# Fitting a minibinder to a bacterial histidine kinase

A tryptophan sits on a loop of this bacterial histidine kinase, near a helix that carries methionine and phenylalanine alongside charged residues. That surface is the site for a helical, 67-residue minibinder.

Target sequence: MAGLIDLKNILVDEYATPCDIFAPPETDLTTLVEKMSDEKVRHIPILREGKAIGIISERDLKMFQNVEWAGKLKAEDIMVQYPYTVITGSPLDEVAYEMSRNKFGSALIVDSNEKVMAIFTVTDALNALIEILRGEVPQED

Starting binder: MSYRESFFKRFLRILKKYGTPEQLELLENATEEELREYQFRQAVKSYESYKNYKDEDLDEILDFLEE

In silico complex, binder last:
Amino acid sequence: MAGLIDLKNILVDEYATPCDIFAPPETDLTTLVEKMSDEKVRHIPILREGKAIGIISERDLKMFQNVEWAGKLKAEDIMVQYPYTVITGSPLDEVAYEMSRNKFGSALIVDSNEKVMAIFTVTDALNALIEILRGEVPQED
Amino acid sequence: MSYRESFFKRFLRILKKYGTPEQLELLENATEEELREYQFRQAVKSYESYKNYKDEDLDEILDFLEE
Repeated sequence: MAGLIDLKNILVDEYATPCDIFAPPETDLTTLVEKMSDEKVRHIPILREGKAIGIISERDLKMFQNVEWAGKLKAEDIMVQYPYTVITGSPLDEVAYEMSRNKFGSALIVDSNEKVMAIFTVTDALNALIEILRGEVPQED
Repeated sequence: MSYRESFFKRFLRILKKYGTPEQLELLENATEEELREYQFRQAVKSYESYKNYKDEDLDEILDFLEE
């Protein structure tokens, strides 16, 4: 007897990637590039006083790395401001829906004190989709 | 309502802040189409410095710039 998948019970936390790599807004571009490479991350939340004020992706850095004024750039110049954030325990389907609707590449998962705990990317959403499809098949006959 | 600055607007903001006199003149005098072409050429230059740049990187640049 096949069951239905209840996606409302799946939390975004189950597929998000723990995030402990950050940078302050005054961090220069060269340091950001090195940090992504050394820590093997593709996103760096930008924190001020422990709270996310922006996010920088590897694609963002590729766009600015070799421009004439690259040596003057700081994280606060490059970052996407007001990153989409959700609290821990948020439903996966709601977070994925908002990301799709607004074309956000990621969501930051924060606790009740706005501390960044994890990041949920489009790649994480694809992995969730693959896992669900591979493990379960709804029966509709 | 969540507003997100497009990459084009972010690029122009940064150019205005750090641009050379020639770049600032371009910013003031160019059409939007000319500024998007300028942005595209700068993005290509930046990606070409990456090891193993390939044709599929051009598609990534185009997709990103259309955001």

Every structure here, and every verdict on whether binding rises, falls or holds, comes from computation rather than measurement. Each candidate makes swaps in the binder and is compared with the working design, the best so far.

## 1. Positions 10 and 61

Q: What do R10Q and I61L do?

A: The calculation disfavors them, and yields no reliable pose. The binder's Arg10 had formed a salt bridge with the target's Asp60 and a hydrogen bond to its Ile78 backbone. Neutral glutamine cannot keep that bridge, a plausible cost. Binder Ile61 only grazed target Met63.

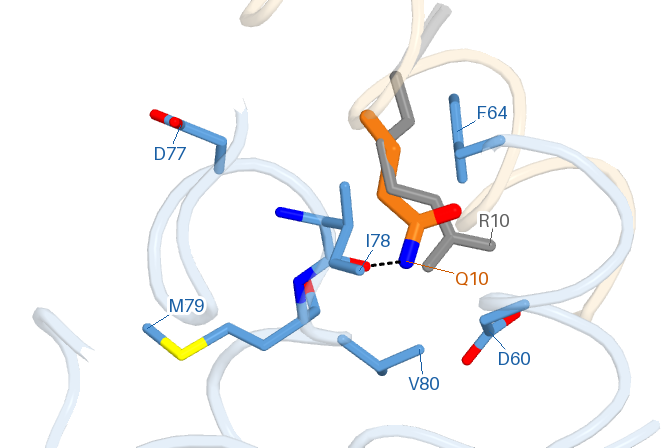
R10Q near target Asp60 and Ile78, with the old side chain gray, the new one orange and target residues blue. Dashes in these pictures mark polar contacts in a single prediction; some don't hold up in repeat predictions, and the text doesn't count them.

## 2. Positions 11, 23 and 46

Q: How do F11M, Q23L and S46D fare?

A: They score below the working design, with placement uncertain. Binder Phe11 had packed against target Trp69, and Gln23 hydrogen-bonded to it, which leucine's side chain cannot do. Binder Ser46 bonded to the target's backbone at Lys62, Gln65 and Asn66, where aspartate may fit poorly.

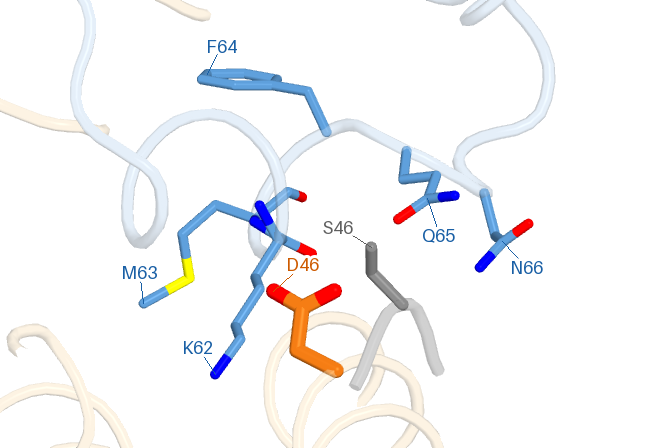
S46D, overlaid on the earlier pose, beside target Lys62, Gln65 and Asn66.

## 3. Positions 64 and 67

Q: What comes of F64L with E67D?

A: Predicted affinity is about unchanged, and the working design stays. Binder Leu64 keeps only Arg59 of phenylalanine's target partners, dropping Asp60 and Met63. The shorter Asp67 loses its salt bridge to target Arg59, but binder Asp63 forms one, perhaps compensating.

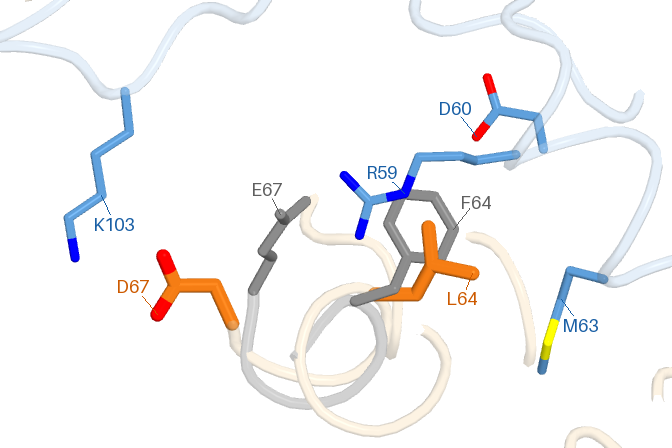
F64L and E67D near target Arg59, Asp60 and Met63.

## 4. Positions 14 and 60

Q: How does the model treat I14Y and E60L?

A: It finds this candidate less likely to bind and cannot place it firmly. Binder Ile14 had nestled among target Phe64, Trp69 and Asp77, where tyrosine may be too large. Leucine also removes the charge that paired binder Glu60 with target Arg59.

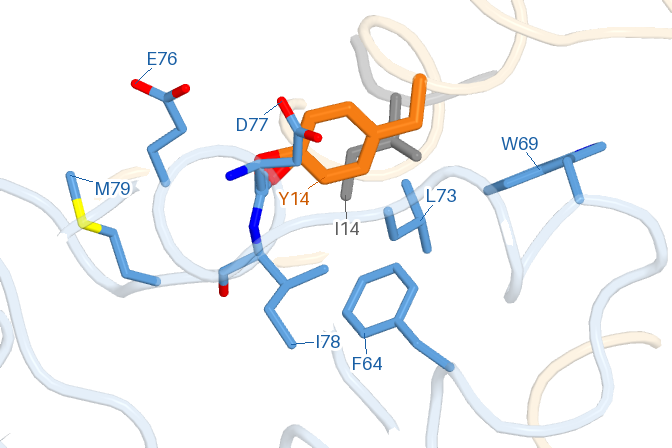
I14Y among target Phe64, Trp69, Leu73 and Asp77.

## 5. Positions 43 and 64

Q: What happens with A43F and F64M?

A: Predicted affinity is higher, and this becomes the working design. On the binder's third helix, Ala43 hardly reached target Met63; Phe43 packs against both Met63 and Val67. Binder Met64 retains target Arg59 and Met63. The added hydrophobic contact may outweigh the backbone hydrogen bonds that binder Ser46 loses, though neither swap is tested alone.

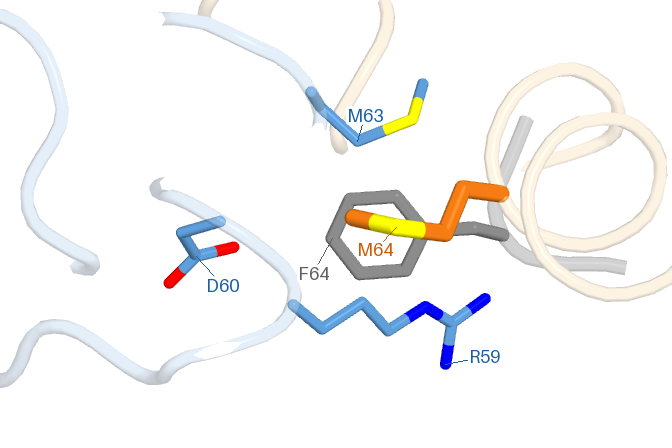
F64M beside target Arg59, Asp60 and Met63.

## 6. Positions 4 and 10

Q: What about R4N and R10Q, both in the first helix?

A: The pair scores below the working design and has no dependable pose. Binder Arg4 only brushed target Phe104, whereas Arg10 engaged target Asp60, Phe64 and Ile78. Both R10Q candidates fall back, suggesting that this arginine matters.

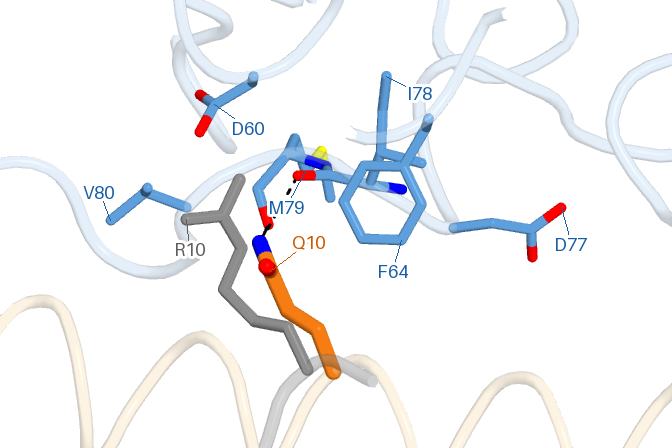
R10Q near target Asp60, Phe64 and Ile78.

## 7. Positions 20 and 23

Q: Where do T20A and Q23N lead?

A: To a candidate strongly disfavored by the calculation, its pose unresolved. Binder Gln23 had hydrogen-bonded to target Glu68 while resting on Trp69. Asparagine is one carbon shorter and may not manage both. Binder Thr20, in a loop, had little contact with that glutamate.

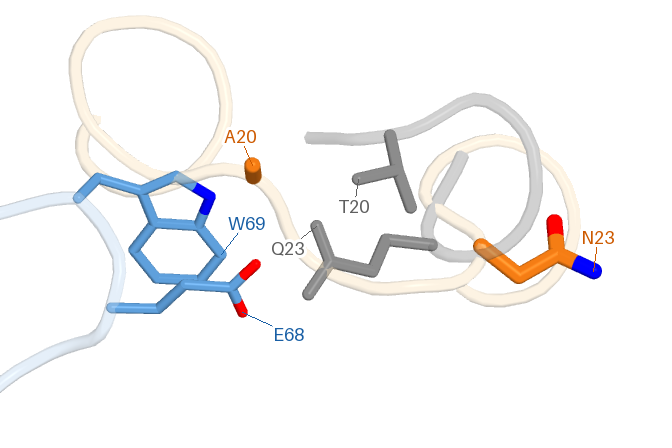
Q23N and T20A, overlaid on the earlier pose, near target Glu68 and Trp69.

## 8. Positions 46 and 64

Q: How do S46N and M64Y compare?

A: Predicted affinity is lower. Binder Ser46 had packed on target Asn66, while its replacement finds no stable partner. Binder Tyr64 keeps target Arg59 and Met63 and adds a hydrogen bond to Asp60, so an extra bond does not guarantee a gain.

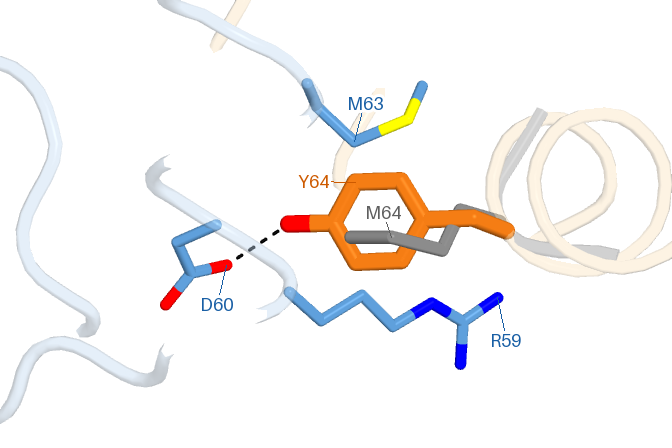
M64Y beside target Arg59, Asp60 and Met63.

## 9. Positions 2 and 23

Q: What is the effect of S2D and Q23Y?

A: Binding is less likely, by the model, and the docking is doubtful. Binder Ser2 merely skimmed target Phe104. A rigid tyrosine may be unable to copy Gln23's fit against target Glu68 and Trp69.

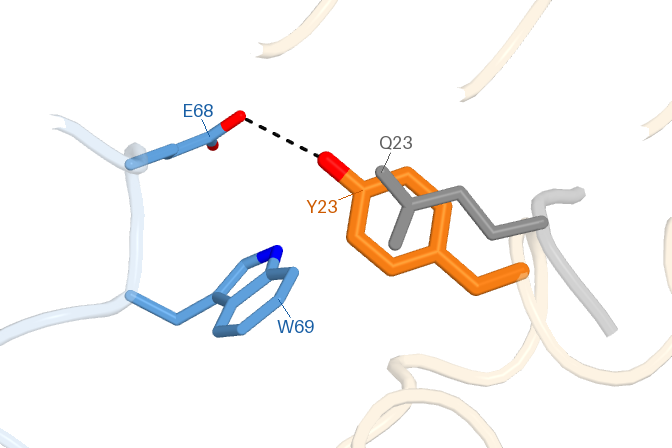
Q23Y beside target Glu68 and Trp69.

## 10. Positions 9 and 61

Q: What do K9R and I61F bring?

A: The calculation strongly favors them, and both are carried forward. Local contacts explain little: binder position 9 has no lasting target contact either way, and Phe61 packs on target Met63 as isoleucine did.

The pose shifts, however. Binder Tyr3 gains packing on target Arg59 and a hydrogen bond to Asp60, and binder Met1 makes a backbone bond with target Asn102. Binder Phe43 loses its packing. The gain may come from this reseating.

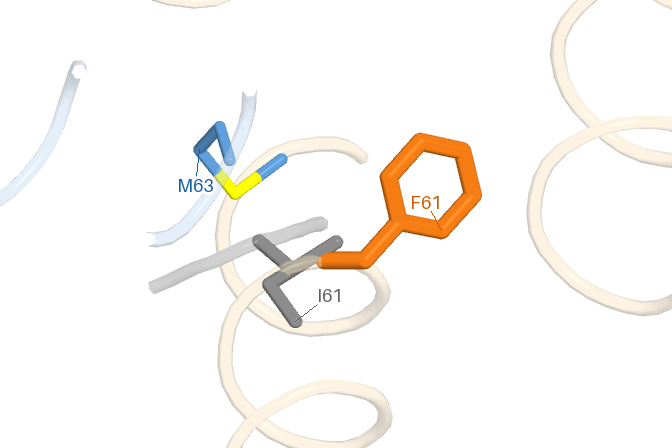
I61F beside target Met63.

## 11. Positions 7, 23 and 53

Q: How do F7W, Q23L and Y53F turn out?

A: They score far below the working design, without a trustworthy pose. Binder Phe7 had lain against target Met63 and Phe64, where tryptophan could be crowded. Leucine forfeits Gln23's bond to target Glu68, and binder Tyr53, which touched target Asn66, loses its hydroxyl.

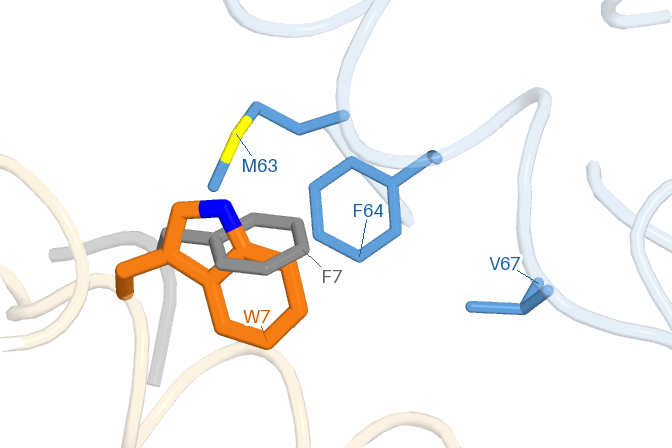
F7W beside target Met63, Phe64 and Val67.

## 12. Positions 7 and 60

Q: What if F7W comes with E60Y?

A: Predicted affinity is much lower, and the binder's position is unclear. The recurring F7W makes crowding near target Met63 and Phe64 a suspect, but tyrosine also removes binder Glu60's salt bridge to target Arg59.

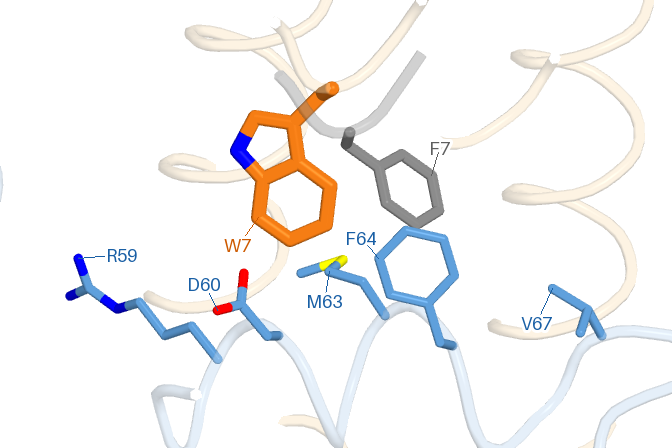
F7W near target Met63, Phe64 and Val67, with Arg59 and Asp60 also drawn.

## 13. Positions 3, 38 and 46

Q: What follows from Y3D, Y38K and S46T?

A: The model finds binding far less likely and settles on no convincing pose. Binder Tyr3 had packed on target Arg59, Asp60 and Met63 and hydrogen-bonded to Asp60. Aspartate removes the ring and may repel Asp60. Threonine adds a branch where binder Ser46 met the backbone of target Asn66; binder Tyr38 was peripheral.

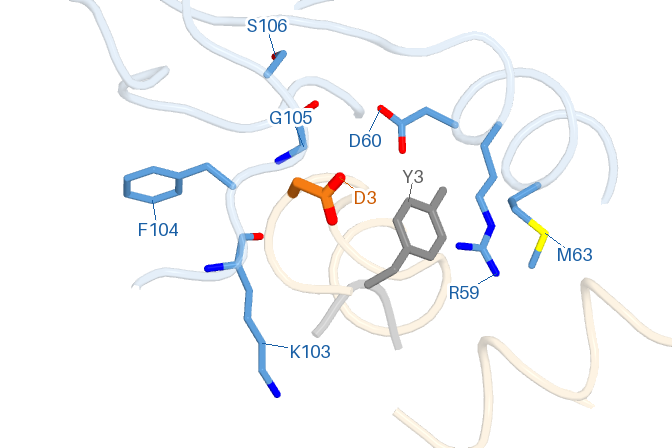
Y3D, overlaid on the earlier pose, near target Arg59, Asp60 and Met63.

## 14. Positions 11, 15 and 47

Q: How do F11W, L15M and Y47V perform?

A: They score above the working design and are kept. Binder Trp11 meets the same target residues, Val67 and Trp69, with a broader ring, and binder Met15 stays on Trp69. Binder Val47 packs on target Asn66, where tyrosine had no consistent contact. Binder Phe43 also regains target Met63. Closer packing may be the benefit, even as binder Glu60 loses its salt bridge.

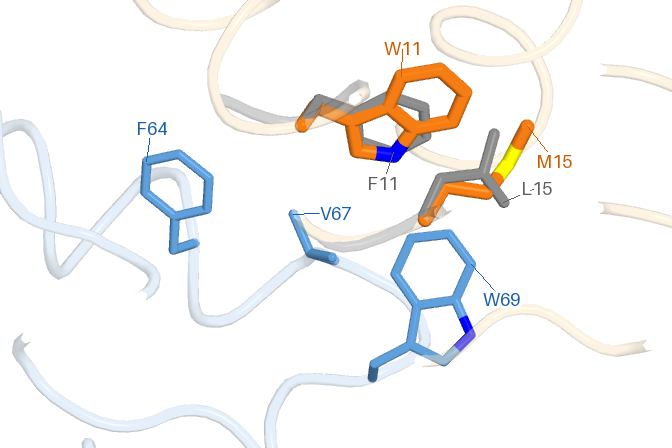
F11W and L15M near target Phe64, Val67 and Trp69.

## 15. Positions 2 and 14

Q: What do S2Y and I14W change?

A: They are heavily disfavored by the calculation, which leaves the pose in doubt. Binder Ile14 had fitted among target Phe64, Trp69, Leu73 and Asp77. Like tyrosine earlier, tryptophan may overfill that space. Binder Ser2 only grazed target Lys103.

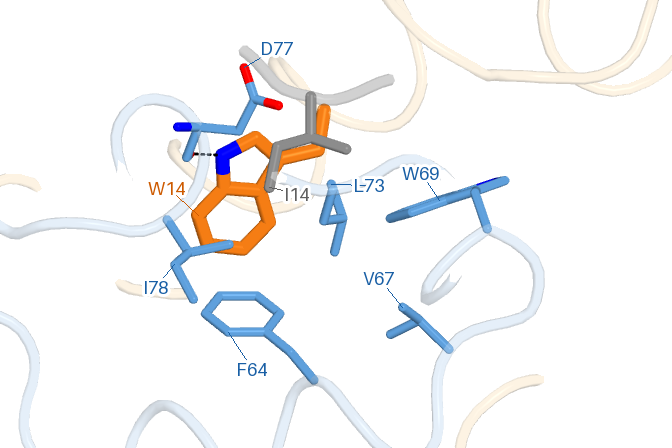
I14W among target Phe64, Trp69, Leu73 and Asp77.

## 16. Positions 3, 23 and 43

Q: What is the verdict on Y3W, Q23M and F43W?

A: Predicted affinity is far lower. Both new tryptophans keep their predecessors' contacts, but binder Met23 loses the hydrogen bond to target Glu68. Binder Phe7 and Trp11 also leave target Val67, and binder Ser46 loses a bond to target Asn66. The larger rings may disturb their neighbors.

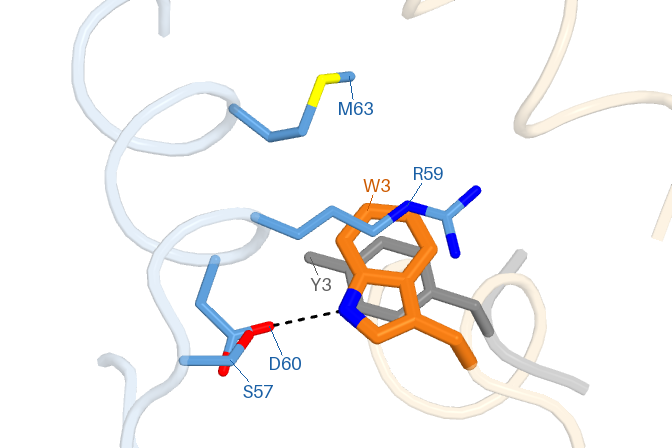
Y3W near target Arg59, Asp60 and Met63.

## 17. Positions 10 and 64

Q: How do R10T and M64Q fare?

A: The candidate is less likely to bind, by the model. Binder Thr10 packs on target Phe64 and Ile78 but loses arginine's Asp60 salt bridge and Ile78 backbone bond, a likely cost. Binder Gln64 keeps target Arg59 and Met63 while dropping Lys62.

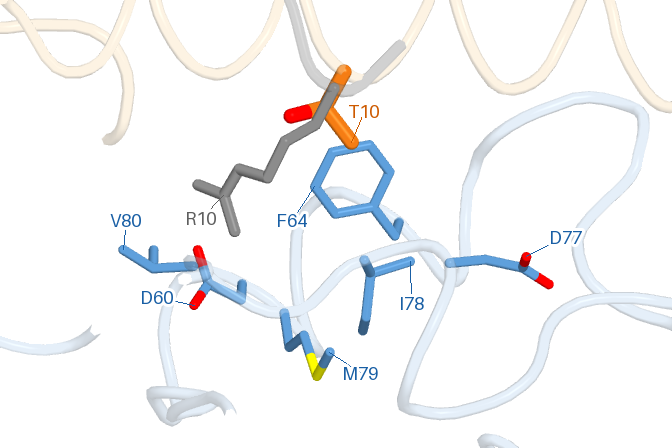
R10T near target Asp60, Phe64 and Ile78.

## What this target wants

Candidate 14 is the best overall, carrying A43F, F64M, K9R, I61F, F11W, L15M and Y47V. It scores far above the start, with a confidently predicted interface.

Final binder: MSYRESFFRRWLRIMKKYGTPEQLELLENATEEELREYQFRQFVKSVESYKNYKDEDLDEFLDMLEE

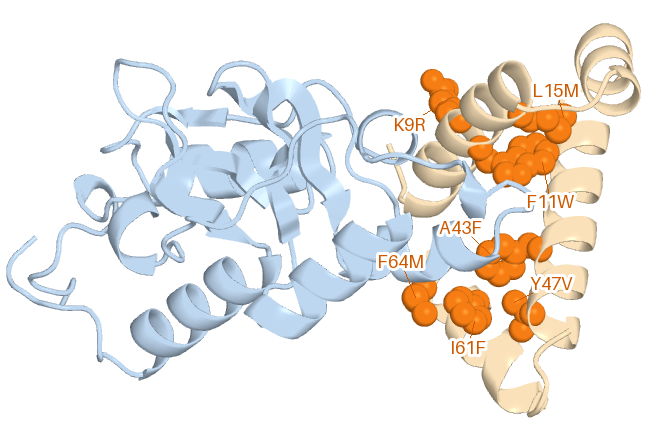
The final complex, with the target pale blue, the binder pale orange and side chains that differ from the start as orange spheres.

Because the swaps came in groups, single-position preferences are inferences. The predictions favor hydrophobic cover for two target patches. Binder Trp11, Ile14, Met15 and Tyr18 surround target Trp69, while binder Tyr3, Phe7, Phe43, Phe61, Met64 and Leu65 gather on target Met63.

They also favor specific polar partners: binder Arg10 and Tyr3 for target Asp60, binder Gln23 for target Glu68, and a small serine at binder position 46 for target Asn66. Binder Lys17 and Tyr18 engage target Asp77, though neither was varied.

The calculations argue against large rings at binder position 14, tryptophan at 7, aspartate or tryptophan at 3, and replacing Arg10, Gln23 or Ser46. Extra bulk appears to suit binder positions 11 and 61, and phenylalanine at 43, but only where the surrounding contacts leave room for it.